A glutamate on a helix is the most distinctive feature of this site: a negative charge set among small and nonpolar neighbours, facing the heavy chain of an antibody Fv. The target is a Nudix hydrolase domain-containing protein from Chromobacteriaceae; Nudix hydrolases typically cleave nucleoside diphosphates linked to another group. Every structure and every binding effect described here is computed, and none is measured.

Target sequence: MGDRRLAVARFCFPGGQLEEFGQCEAGLPLPAAQRKQRASIVIIENGRLLLMRRVKPGKEYYVLPGGNIKRNETPAMACVRETREETGLNVWLEEGPLCVLESESRTEHVFVAREHRGMLRLGGPELAKLSPDNHYELVWLDAEALAMVKLRPKSLRPHCLARLGAVDGTRA

Starting design, VH and VL: VH: EVQLQQSGPELEKPGASVKISCMASGYTFTYHAINWVKQSNGKSLEWIGNILPGYGVIRYNQKFKDKATLTVDKSSSTAYMQLKSLTSEDSAVYYCARRDNPGPPDDAFQYWGQGTSVTVSS VL: DIVMTQSPATLSVTPGDRVSLSCRASQSIGDKLHWYQQKSHESPRLLIKYASESVIPSRFSGSGSGSDFTLSINSVEPEDVGVYYCQNTYSYPLTFGSGTKLEIK

Predicted structure:
Amino acid sequence: MGDRRLAVARFCFPGGQLEEFGQCEAGLPLPAAQRKQRASIVIIENGRLLLMRRVKPGKEYYVLPGGNIKRNETPAMACVRETREETGLNVWLEEGPLCVLESESRTEHVFVAREHRGMLRLGGPELAKLSPDNHYELVWLDAEALAMVKLRPKSLRPHCLARLGAVDGTRA
Amino acid sequence: EVQLQQSGPELEKPGASVKISCMASGYTFTYHAINWVKQSNGKSLEWIGNILPGYGVIRYNQKFKDKATLTVDKSSSTAYMQLKSLTSEDSAVYYCARRDNPGPPDDAFQYWGQGTSVTVSS
Amino acid sequence: DIVMTQSPATLSVTPGDRVSLSCRASQSIGDKLHWYQQKSHESPRLLIKYASESVIPSRFSGSGSGSDFTLSINSVEPEDVGVYYCQNTYSYPLTFGSGTKLEIK
């Protein structure tokens, strides 16, 4: 964990909960034709979000599992395929994306797993490229931990945090 | 030095509400969730929920979701828990507590307030 | 909810005794088990985290994993009187055991 400061952070949503589904980057007129199209997934288990931790020389950051959208597949299809390849999990998505996020280099289509099954494992082509200078691993972070890490894109944070609030346990 | 200073004892009647405060010092308030714990009759501890002040993210134990409301005031580094519709079953000592390290999602509570006694009498 | 069962409920000992306190989880929780001491009129105090990691150098040690955990005190002293709690942090809701009261004969 880096020395990231969160003393004053701007929230995209009041009270830690989204008011409306799909308000991410809505209404921005962006020239998306030149950006890489990615699909990524929110998977929550036991109040914790699944993330990919990346460590390179001088850098440590976290991303949602996911990958590039191929020709002739929808963002949802890419999300399911990339999740299985990268994490070993089979997922069933909530209808529609949680949000679509724009950055200078990427368009990120973010989906939520309604259900996931299988055994978590690091997979995909990147596994063969592990080295002392290129480390990545799957981790589970709760809201408190998520607030402290460098998340990419950082606009993901309010959306992910909104999904990590909950009511837990069995009615007494 | 991390400190959690709670408000003083409360004596209330059934049906009333009470608001307990927990003032934090010695660390950056917005970086660490405040957890609330109930201790009844000097017995088992029960986790009520937590709130992450910087983002307003709240988790409740289902048992307490209709009883407790968690809030914060970032300008005073103070967390609050309001208990409503008090009954004798709400008579307890209530603690605020903070996790040792915010990174691990399953770390233990290193820092505890001194406790606030709430007594509900008929 | 994960139920944490502690035994015995009360343990009466003589100073110098080596004692063990048991905590059992209703399902496997790995090493996500922590121990607290609470003395009369005080807040809980963290002793052991992650089953076996001592928070302060002391006569207390922890062992176990999965669903069965033990807190050991290698030589009980009078200041050890109090109630000892285990806590699950594997999953929400976080849960505590009902405690073991340690007292001197």

Numbering runs sequentially along each chain. Residues marked VH or VL belong to the binder; unmarked residues belong to the target. The glutamate is Glu144. In the starting model VH Arg99 forms a salt bridge with it and with Asp142, VH Ala33 reaches it through a backbone hydrogen bond, and VH Leu52 and VH Pro102 lie against it. VH Tyr55 covers Ala147, Arg157 and Leu161. At the other edge, Arg48 receives backbone hydrogen bonds from VH Pro105, VL Thr89 and VL Tyr90.

### Variant 1: VH Y31F, R59M, R99D; VL Y90T

This variant combines four swaps, one in each heavy-chain CDR and one in CDR-L3: VH Y31F, R59M and R99D, with VL Y90T. It scores far below the starting design, which remains the working design. Before the swaps, VH Tyr31 rests against Met148, VH Arg59 pairs with Asp168, VH Arg99 pairs with Asp142 and Glu144, and VL Tyr90 holds Arg48 through its backbone. The variant's own pose is too uncertain to say what replaces these contacts. R99D does set an acid facing two acids, which probably hurts, but the four effects cannot be separated.

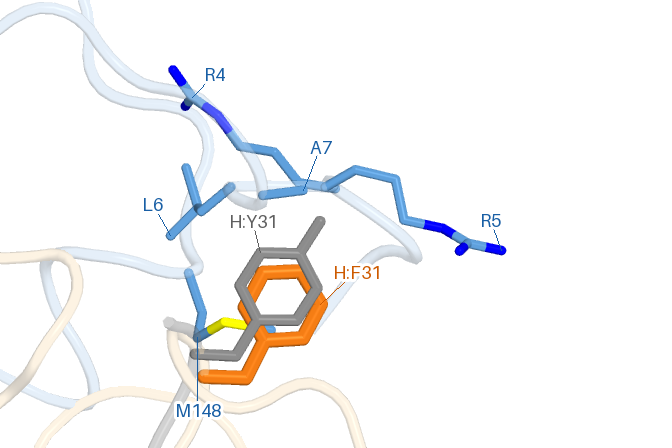
Close-up of VH Y31F, laid onto the earlier design's pose, with Arg4, Arg5, Leu6, Ala7 and Met148; the old side chain is gray, the new one orange and the target's residues blue. In every panel, a dashed line is a polar contact in that particular model; the text counts only contacts that most of the models share.

### Variant 2: VH Y31N

The single swap here is VH Y31N, in CDR-H1. Predicted affinity rises, and the variant becomes the working design. VH Tyr31 lies against Met148, and VH Asn31 still does, so a smaller, polar side chain keeps the same listed neighbour. The contacts alone do not explain the gain.

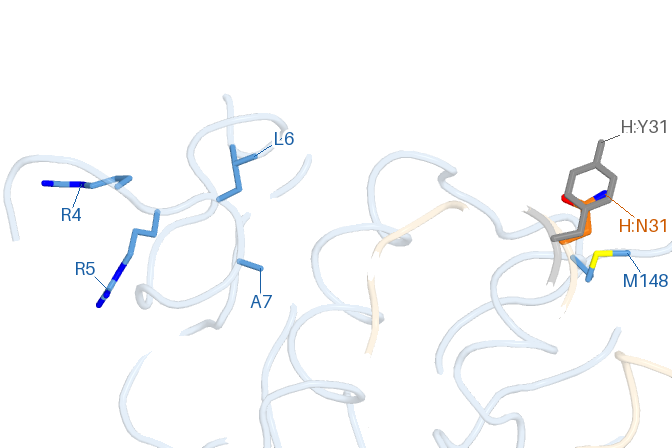
Close-up of VH Y31N, with Arg4, Arg5, Leu6, Ala7 and Met148.

### Variant 3: VH Y55L

VH Y55L replaces an aromatic residue in CDR-H2 with an aliphatic one. The variant is inferior by a large margin, and the working design stands. VH Tyr55 covers Ala147, Arg157 and Leu161; VH Leu55 keeps Ala147 and Leu161 but no longer touches Arg157. The backbone hydrogen bond from VH Pro105 to Arg48 also disappears. The likely reason is that leucine is too small, and lacks the aromatic face, to cover the whole patch.

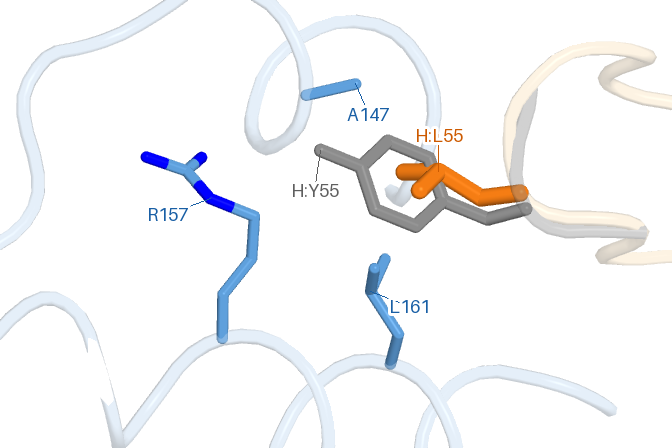
Close-up of VH Y55L, with Ala147, Arg157 and Leu161.

### Variant 4: VH V57H, I58W, P102V, P105R

Four heavy-chain swaps come together: V57H and I58W in CDR-H2, P102V and P105R in CDR-H3. The score hardly moves, and the working design is kept. The pose shifts, and contacts are traded. VH His57 stays on Ala143 but exchanges Leu161 for Gly165, while VH Trp58 gains Gly169 and Ala172, where VH Ile58 has only a marginal contact with Gly165. VH Val102 still lies against Glu144 and Met148, and now Ala145, but loses the backbone pairing with Ala145. VH Arg105 gives up its predecessor's contacts with Arg48, Leu141 and Asp142.

Elsewhere, VH His32 gains a hydrogen bond to Glu144 and VH Asp107 a salt bridge with Arg48, while VL Tyr92 loses its hydrogen bond to Asp142 and VL Lys32 brings a second positive charge near Arg48. Gains and losses seem to cancel, and no single swap can be judged.

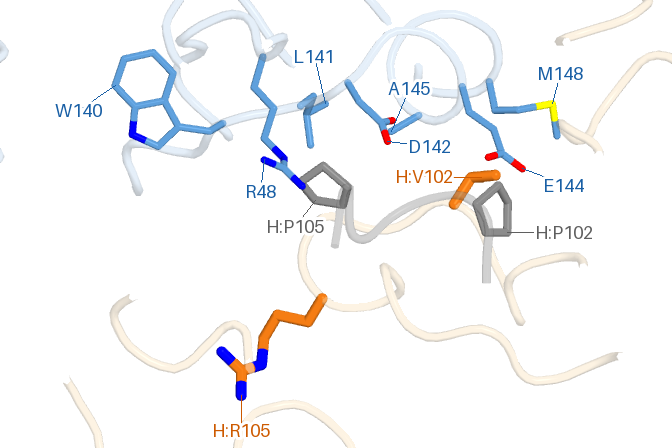
Close-up of VH P102V and P105R, with Arg48, Trp140, Leu141, Asp142, Glu144, Ala145 and Met148.

### Variant 5: VH R99K

VH R99K exchanges one basic residue for another in CDR-H3. The variant is level with the working design, which does not change. VH Lys99 retains the salt bridges to Asp142 and Glu144, though it loses the broader contact that VH Arg99 makes with Glu144. VH Pro105 also leaves Leu141, and VL Tyr92 loses its hydrogen bond to Asp142. The preserved positive charge probably accounts for the steady score.

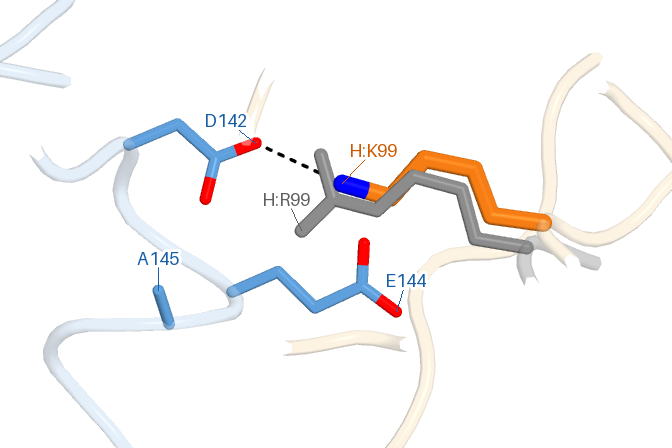
Close-up of VH R99K, with Asp142, Glu144 and Ala145.

### Variant 6: VH Y55I

VH Y55I puts a branched aliphatic residue at the CDR-H2 position. Predicted affinity falls steeply, so the working design is retained. Of the three residues that VH Tyr55 covers, VH Ile55 keeps only Leu161; Ala147 and Arg157 are left without it. As with leucine, the probable cause is the loss of aromatic surface.

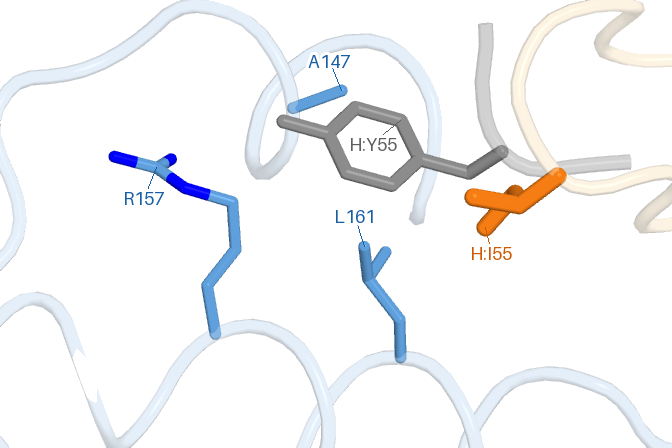
Close-up of VH Y55I, with Ala147, Arg157 and Leu161.

### Variant 7: VH L52I

VH L52I is a swap between two nonpolar residues of equal size in CDR-H2. It scores below the working design, which carries on unchanged. VH Ile52 still rests against Ala143 and Glu144, just as VH Leu52 does, but the neighbouring VH Val57 loses its contact with Ala143. The different branching may disturb this close fit, although the contacts explain the drop only in part.

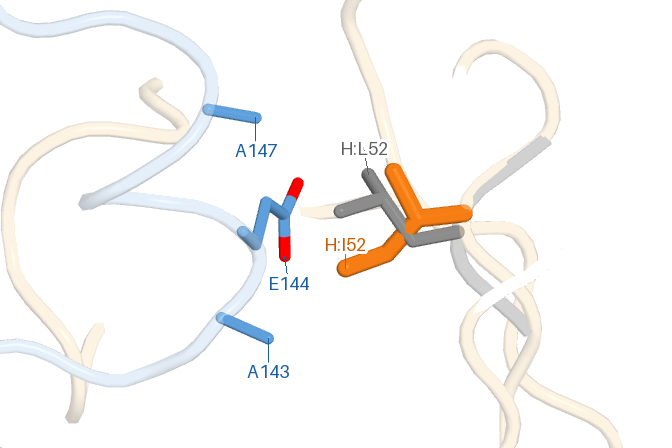
Close-up of VH L52I, with Ala143, Glu144 and Ala147.

### Variant 8: VL P93V

The swap is VL P93V, in CDR-L3. The variant is superior by the score and becomes the working design, now carrying VH Asn31 and VL Val93. Neither VL Pro93 nor VL Val93 has a steady contact with the target. The changes are next door: VL Tyr92 settles against Asn46 but loses its hydrogen bond to Asp142, and VH Pro105 leaves Leu141. Any benefit is presumably indirect, and this mixed exchange does not account for it.

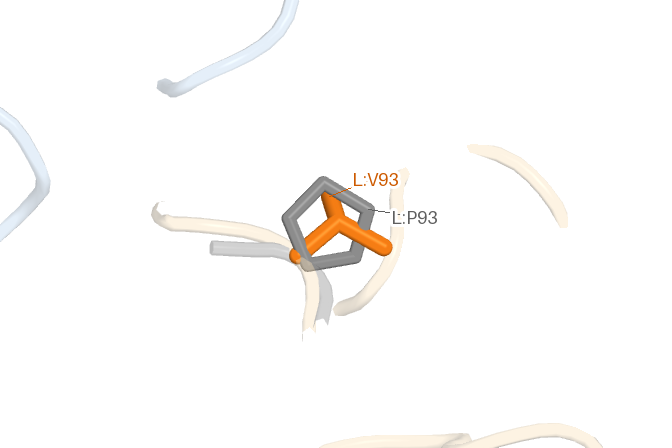
Close-up of VL P93V, with no target residue close enough to be drawn.

### Variant 9: VH Y55L, P102A, D107N; VL Y92V

This variant joins VH Y55L, P102A and D107N with VL Y92V. It falls far below the working design, which is kept. In that design VH Tyr55 covers Ala147, Arg157 and Leu161, and VH Pro102 lies on Glu144 and Met148 and pairs backbone to backbone with Ala145. VL Tyr92 touches Asn46, Gly47, Val167 and Gly169, and its side chain hydrogen-bonds to the backbone of Val167. VH Asp107 has no steady contact. The variant's pose is not reliable enough to show the new contacts. VH Y55L alone is already very costly in variant 3, so the other three swaps remain unjudged.

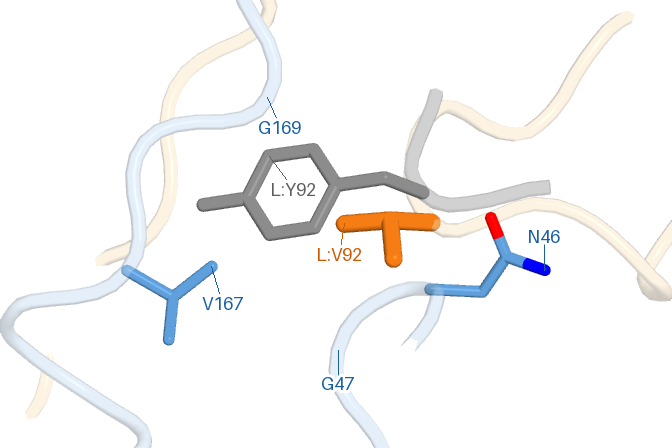
Close-up of VL Y92V, laid onto the earlier design's pose, with Asn46, Gly47, Val167 and Gly169.

### Variant 10: VH Y55W, D100G, G103L, P104L

Four VH swaps arrive together: Y55W in CDR-H2, and D100G, G103L and P104L in CDR-H3. Predicted affinity rises, and all four pass into the working design. VH Trp55 covers Arg157, Pro158 and Leu161, gaining the proline and giving up Ala147. VH Leu103 makes light contact with Leu141, Ala145, Met148 and Val149, where VH Gly103 only grazes Ala145. Positions 100 and 104 have no steady contact before or after, and VH Pro105 regains Leu141. More nonpolar surface is a plausible reason, but the gain belongs to the group.

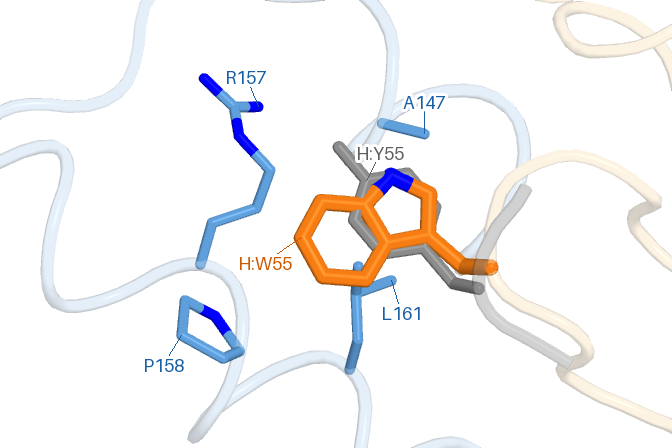
Close-up of VH Y55W, with Ala147, Arg157, Pro158 and Leu161.

### Variant 11: VH D106Y

VH D106Y replaces an acid with an aromatic residue in CDR-H3. The result is a tie, and the working design stays. VH Asp106 only brushes Arg48, whereas VH Tyr106 lies firmly against it. VH Pro105 trades its side-chain contact with Arg48 for a backbone hydrogen bond, and VL Tyr90 gains a hydrogen bond to Glu45. Against that, VL Tyr92 loses both its contact and its hydrogen bond with Val167, and VH Arg59 moves near the equally positive Arg48. The new contact is probably offset by these losses.

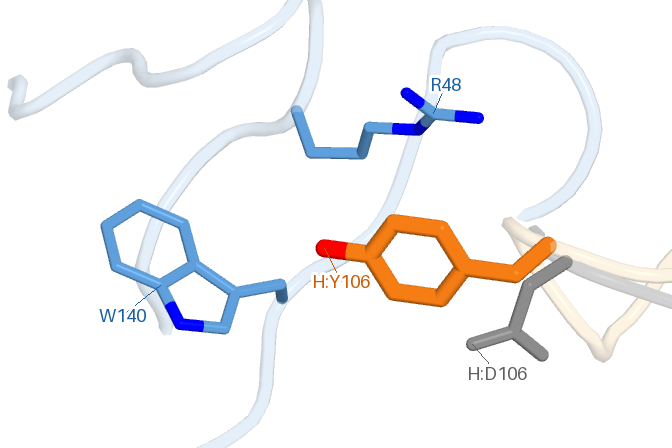
Close-up of VH D106Y, with Arg48 and Trp140.

### Variant 12: VH N31Q, A33N, L103H; VL Y90L

The swaps are VH N31Q, A33N and L103H, plus VL Y90L. Together they leave the score about where it is, and the working design is not replaced. VH Gln31 touches Met148 and Glu144 only lightly. VH Asn33 keeps the backbone hydrogen bond to Glu144 and adds another hydrogen bond to it. VH His103 rests on Met148, and VL Leu90 keeps the backbone hydrogen bond to Arg48. VH Pro105 gains a backbone hydrogen bond to Arg48, while VL Tyr92 leaves Val167. The set is tolerated as a whole, which does not prove each swap neutral.

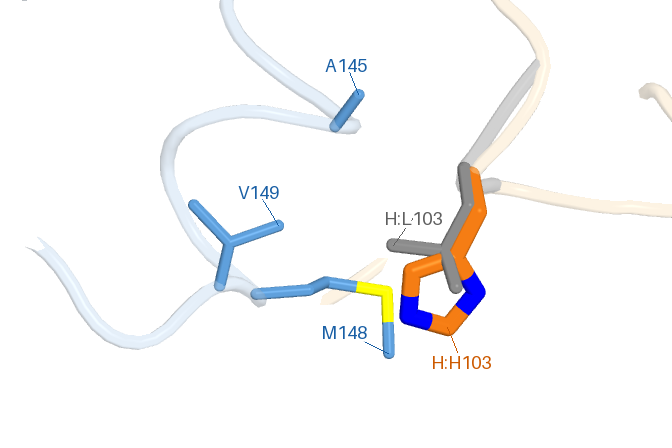
Close-up of VH L103H, with Ala145, Met148 and Val149.

### Variant 13: VH L52G, R99S, P105R; VL S91K

Here VH L52G, R99S and P105R are combined with VL S91K. The variant is inferior by a wide margin, and the working design holds. The binder takes a different pose. VH Gly52 and VH Ser99 have no steady contact, so the coverage of Ala143 and the salt bridges to Asp142 and Glu144 are gone. VH Arg105 instead hydrogen-bonds to the backbone of Asn72, and VL Lys91 loses the slight contacts of VL Ser91 with Asn46 and Arg48. Losing both nonpolar and charged anchors probably matters, but the shares are unknown.

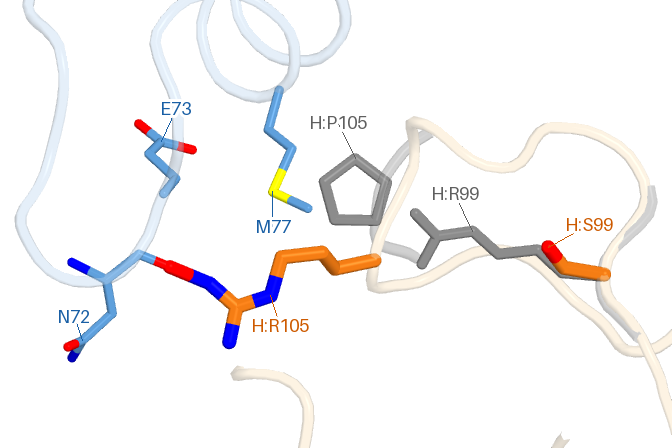
Close-up of VH P105R and R99S, with the old binder laid onto the new pose and Asn72, Glu73 and Met77 drawn.

### Variant 14: VH P105R

VH P105R is made alone. It scores below the working design, which remains in place. VH Pro105 lies against Arg48, Leu141 and Asp142; VH Arg105 has no steady contact. VH Asp107 gains a salt bridge with Arg48, VH Pro102 touches Ala145 and VH Leu103 touches Met148. Lost are VH Val57's contact with Ala143, VH Arg99's broader contact with Glu144 and the backbone pairing of VH Pro102 with Ala145. A bulky positive side chain is likely a poor match beside Arg48.

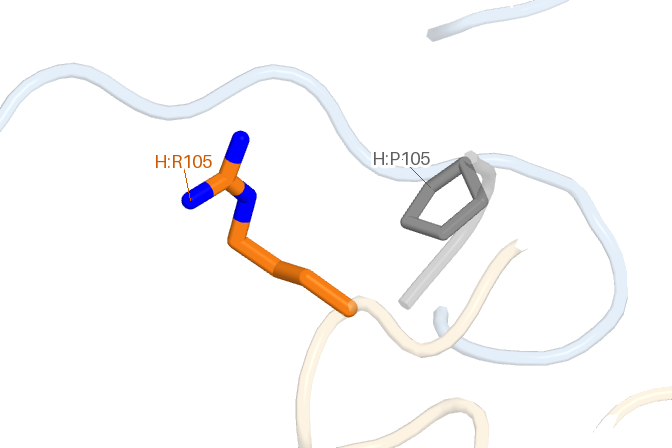
Close-up of VH P105R, with the old binder laid onto the new pose and no target residue close enough to be drawn.

### Variant 15: VH W55Y

VH W55Y returns tyrosine to the CDR-H2 position. The score is essentially unchanged, and the working design keeps its tryptophan. VH Tyr55 recovers Ala147 and gives up Pro158, holding Arg157 and Leu161 throughout. Either aromatic ring appears to serve here, so the gain in variant 10 probably does not rest mainly on Y55W.

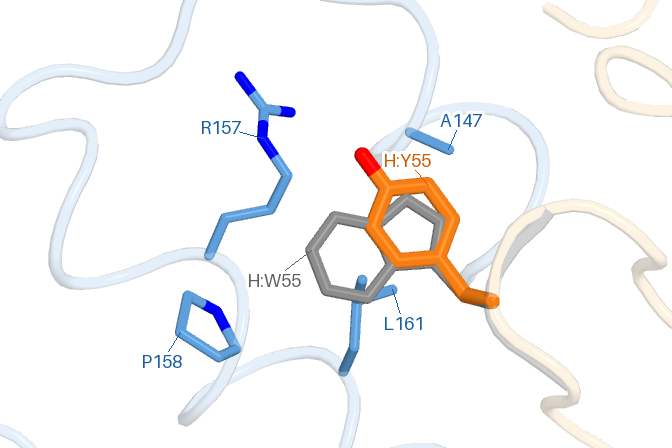
Close-up of VH W55Y, with Ala147, Arg157, Pro158 and Leu161.

### Variant 16: VL Y90L

VL Y90L removes an aromatic side chain from CDR-L3. It matches the working design without displacing it. VL Leu90 keeps the hydrogen bond to Arg48, VH Leu103 gains Met148, and VH Pro105 gains a backbone hydrogen bond to Arg48. Because the bond at position 90 comes from the backbone, the side chain probably matters little.

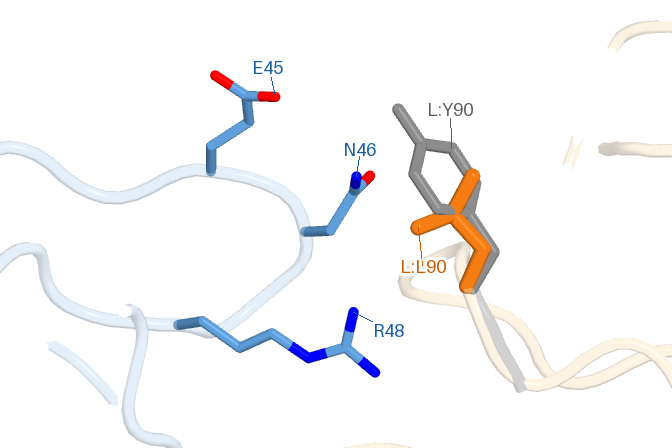
Close-up of VL Y90L, with Glu45, Asn46 and Arg48.

### Variant 17: VH R59E

VH R59E reverses a charge in CDR-H2. Predicted affinity drops sharply, and the working design stands. VH Arg59 has only a slight contact with Asp142 in this model, though it pairs with Asp168 in the starting one. VH Glu59 has no steady contact, and the binder settles in a different pose. An acid near these aspartates is probably repelled.

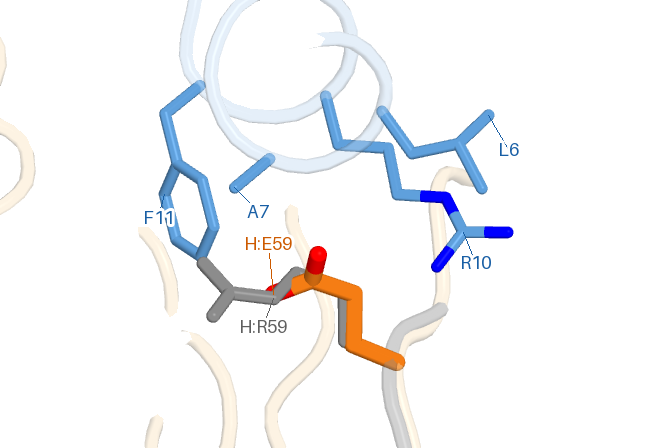
Close-up of VH R59E, with the old binder laid onto the new pose and Leu6, Ala7, Arg10 and Phe11 drawn.

### The final design

The best design is the one from variant 10. It carries VH Y31N, Y55W, D100G, G103L and P104L, with VL P93V, and it scores far above the starting design.

Final design, VH and VL: VH: EVQLQQSGPELEKPGASVKISCMASGYTFTNHAINWVKQSNGKSLEWIGNILPGWGVIRYNQKFKDKATLTVDKSSSTAYMQLKSLTSEDSAVYYCARRGNPLLPDDAFQYWGQGTSVTVSS VL: DIVMTQSPATLSVTPGDRVSLSCRASQSIGDKLHWYQQKSHESPRLLIKYASESVIPSRFSGSGSGSDFTLSINSVEPEDVGVYYCQNTYSYVLTFGSGTKLEIK

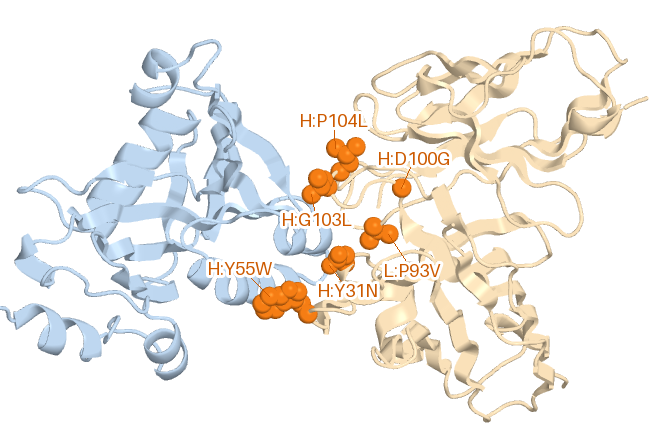
The whole final complex, with the target pale blue, the binder pale orange and the side chains that differ from the start shown as orange spheres.

### What this target wants from a binder

The predictions favor an aromatic residue at VH 55, over Arg157 and Leu161. Tyrosine and tryptophan score alike, while leucine and isoleucine each fail badly alone. They also favor a basic residue at VH 99, facing Asp142 and Glu144: lysine matches arginine, and aspartate and serine appear only in groups that fail.

At VH 52, leucine is preferred to isoleucine against Ala143 and Glu144. At VH 59, arginine is preferred and glutamate is to be avoided; methionine is seen only in a failing group. At VH 105, compact proline suits the surface around Arg48 better than arginine, which is worse alone, although one mixed variant containing it breaks even.

VH 31 favors asparagine over tyrosine, for reasons the contacts do not show. VL 93 favors valine over proline, apparently without touching the target. At VL 90 the backbone does the work, so leucine is as good as tyrosine, and VH 106 accepts either aspartate or tyrosine.

Other positions stay open. VH Pro102 and VL Tyr92 make extensive contacts, but their replacements are tested only in groups. The benefit of VH D100G, G103L and P104L is likewise shared and unassigned. The safest course the predictions support is to keep the positive charges facing the target's acids, keep an aromatic ring at VH 55, and avoid adding positive charge beside Arg48.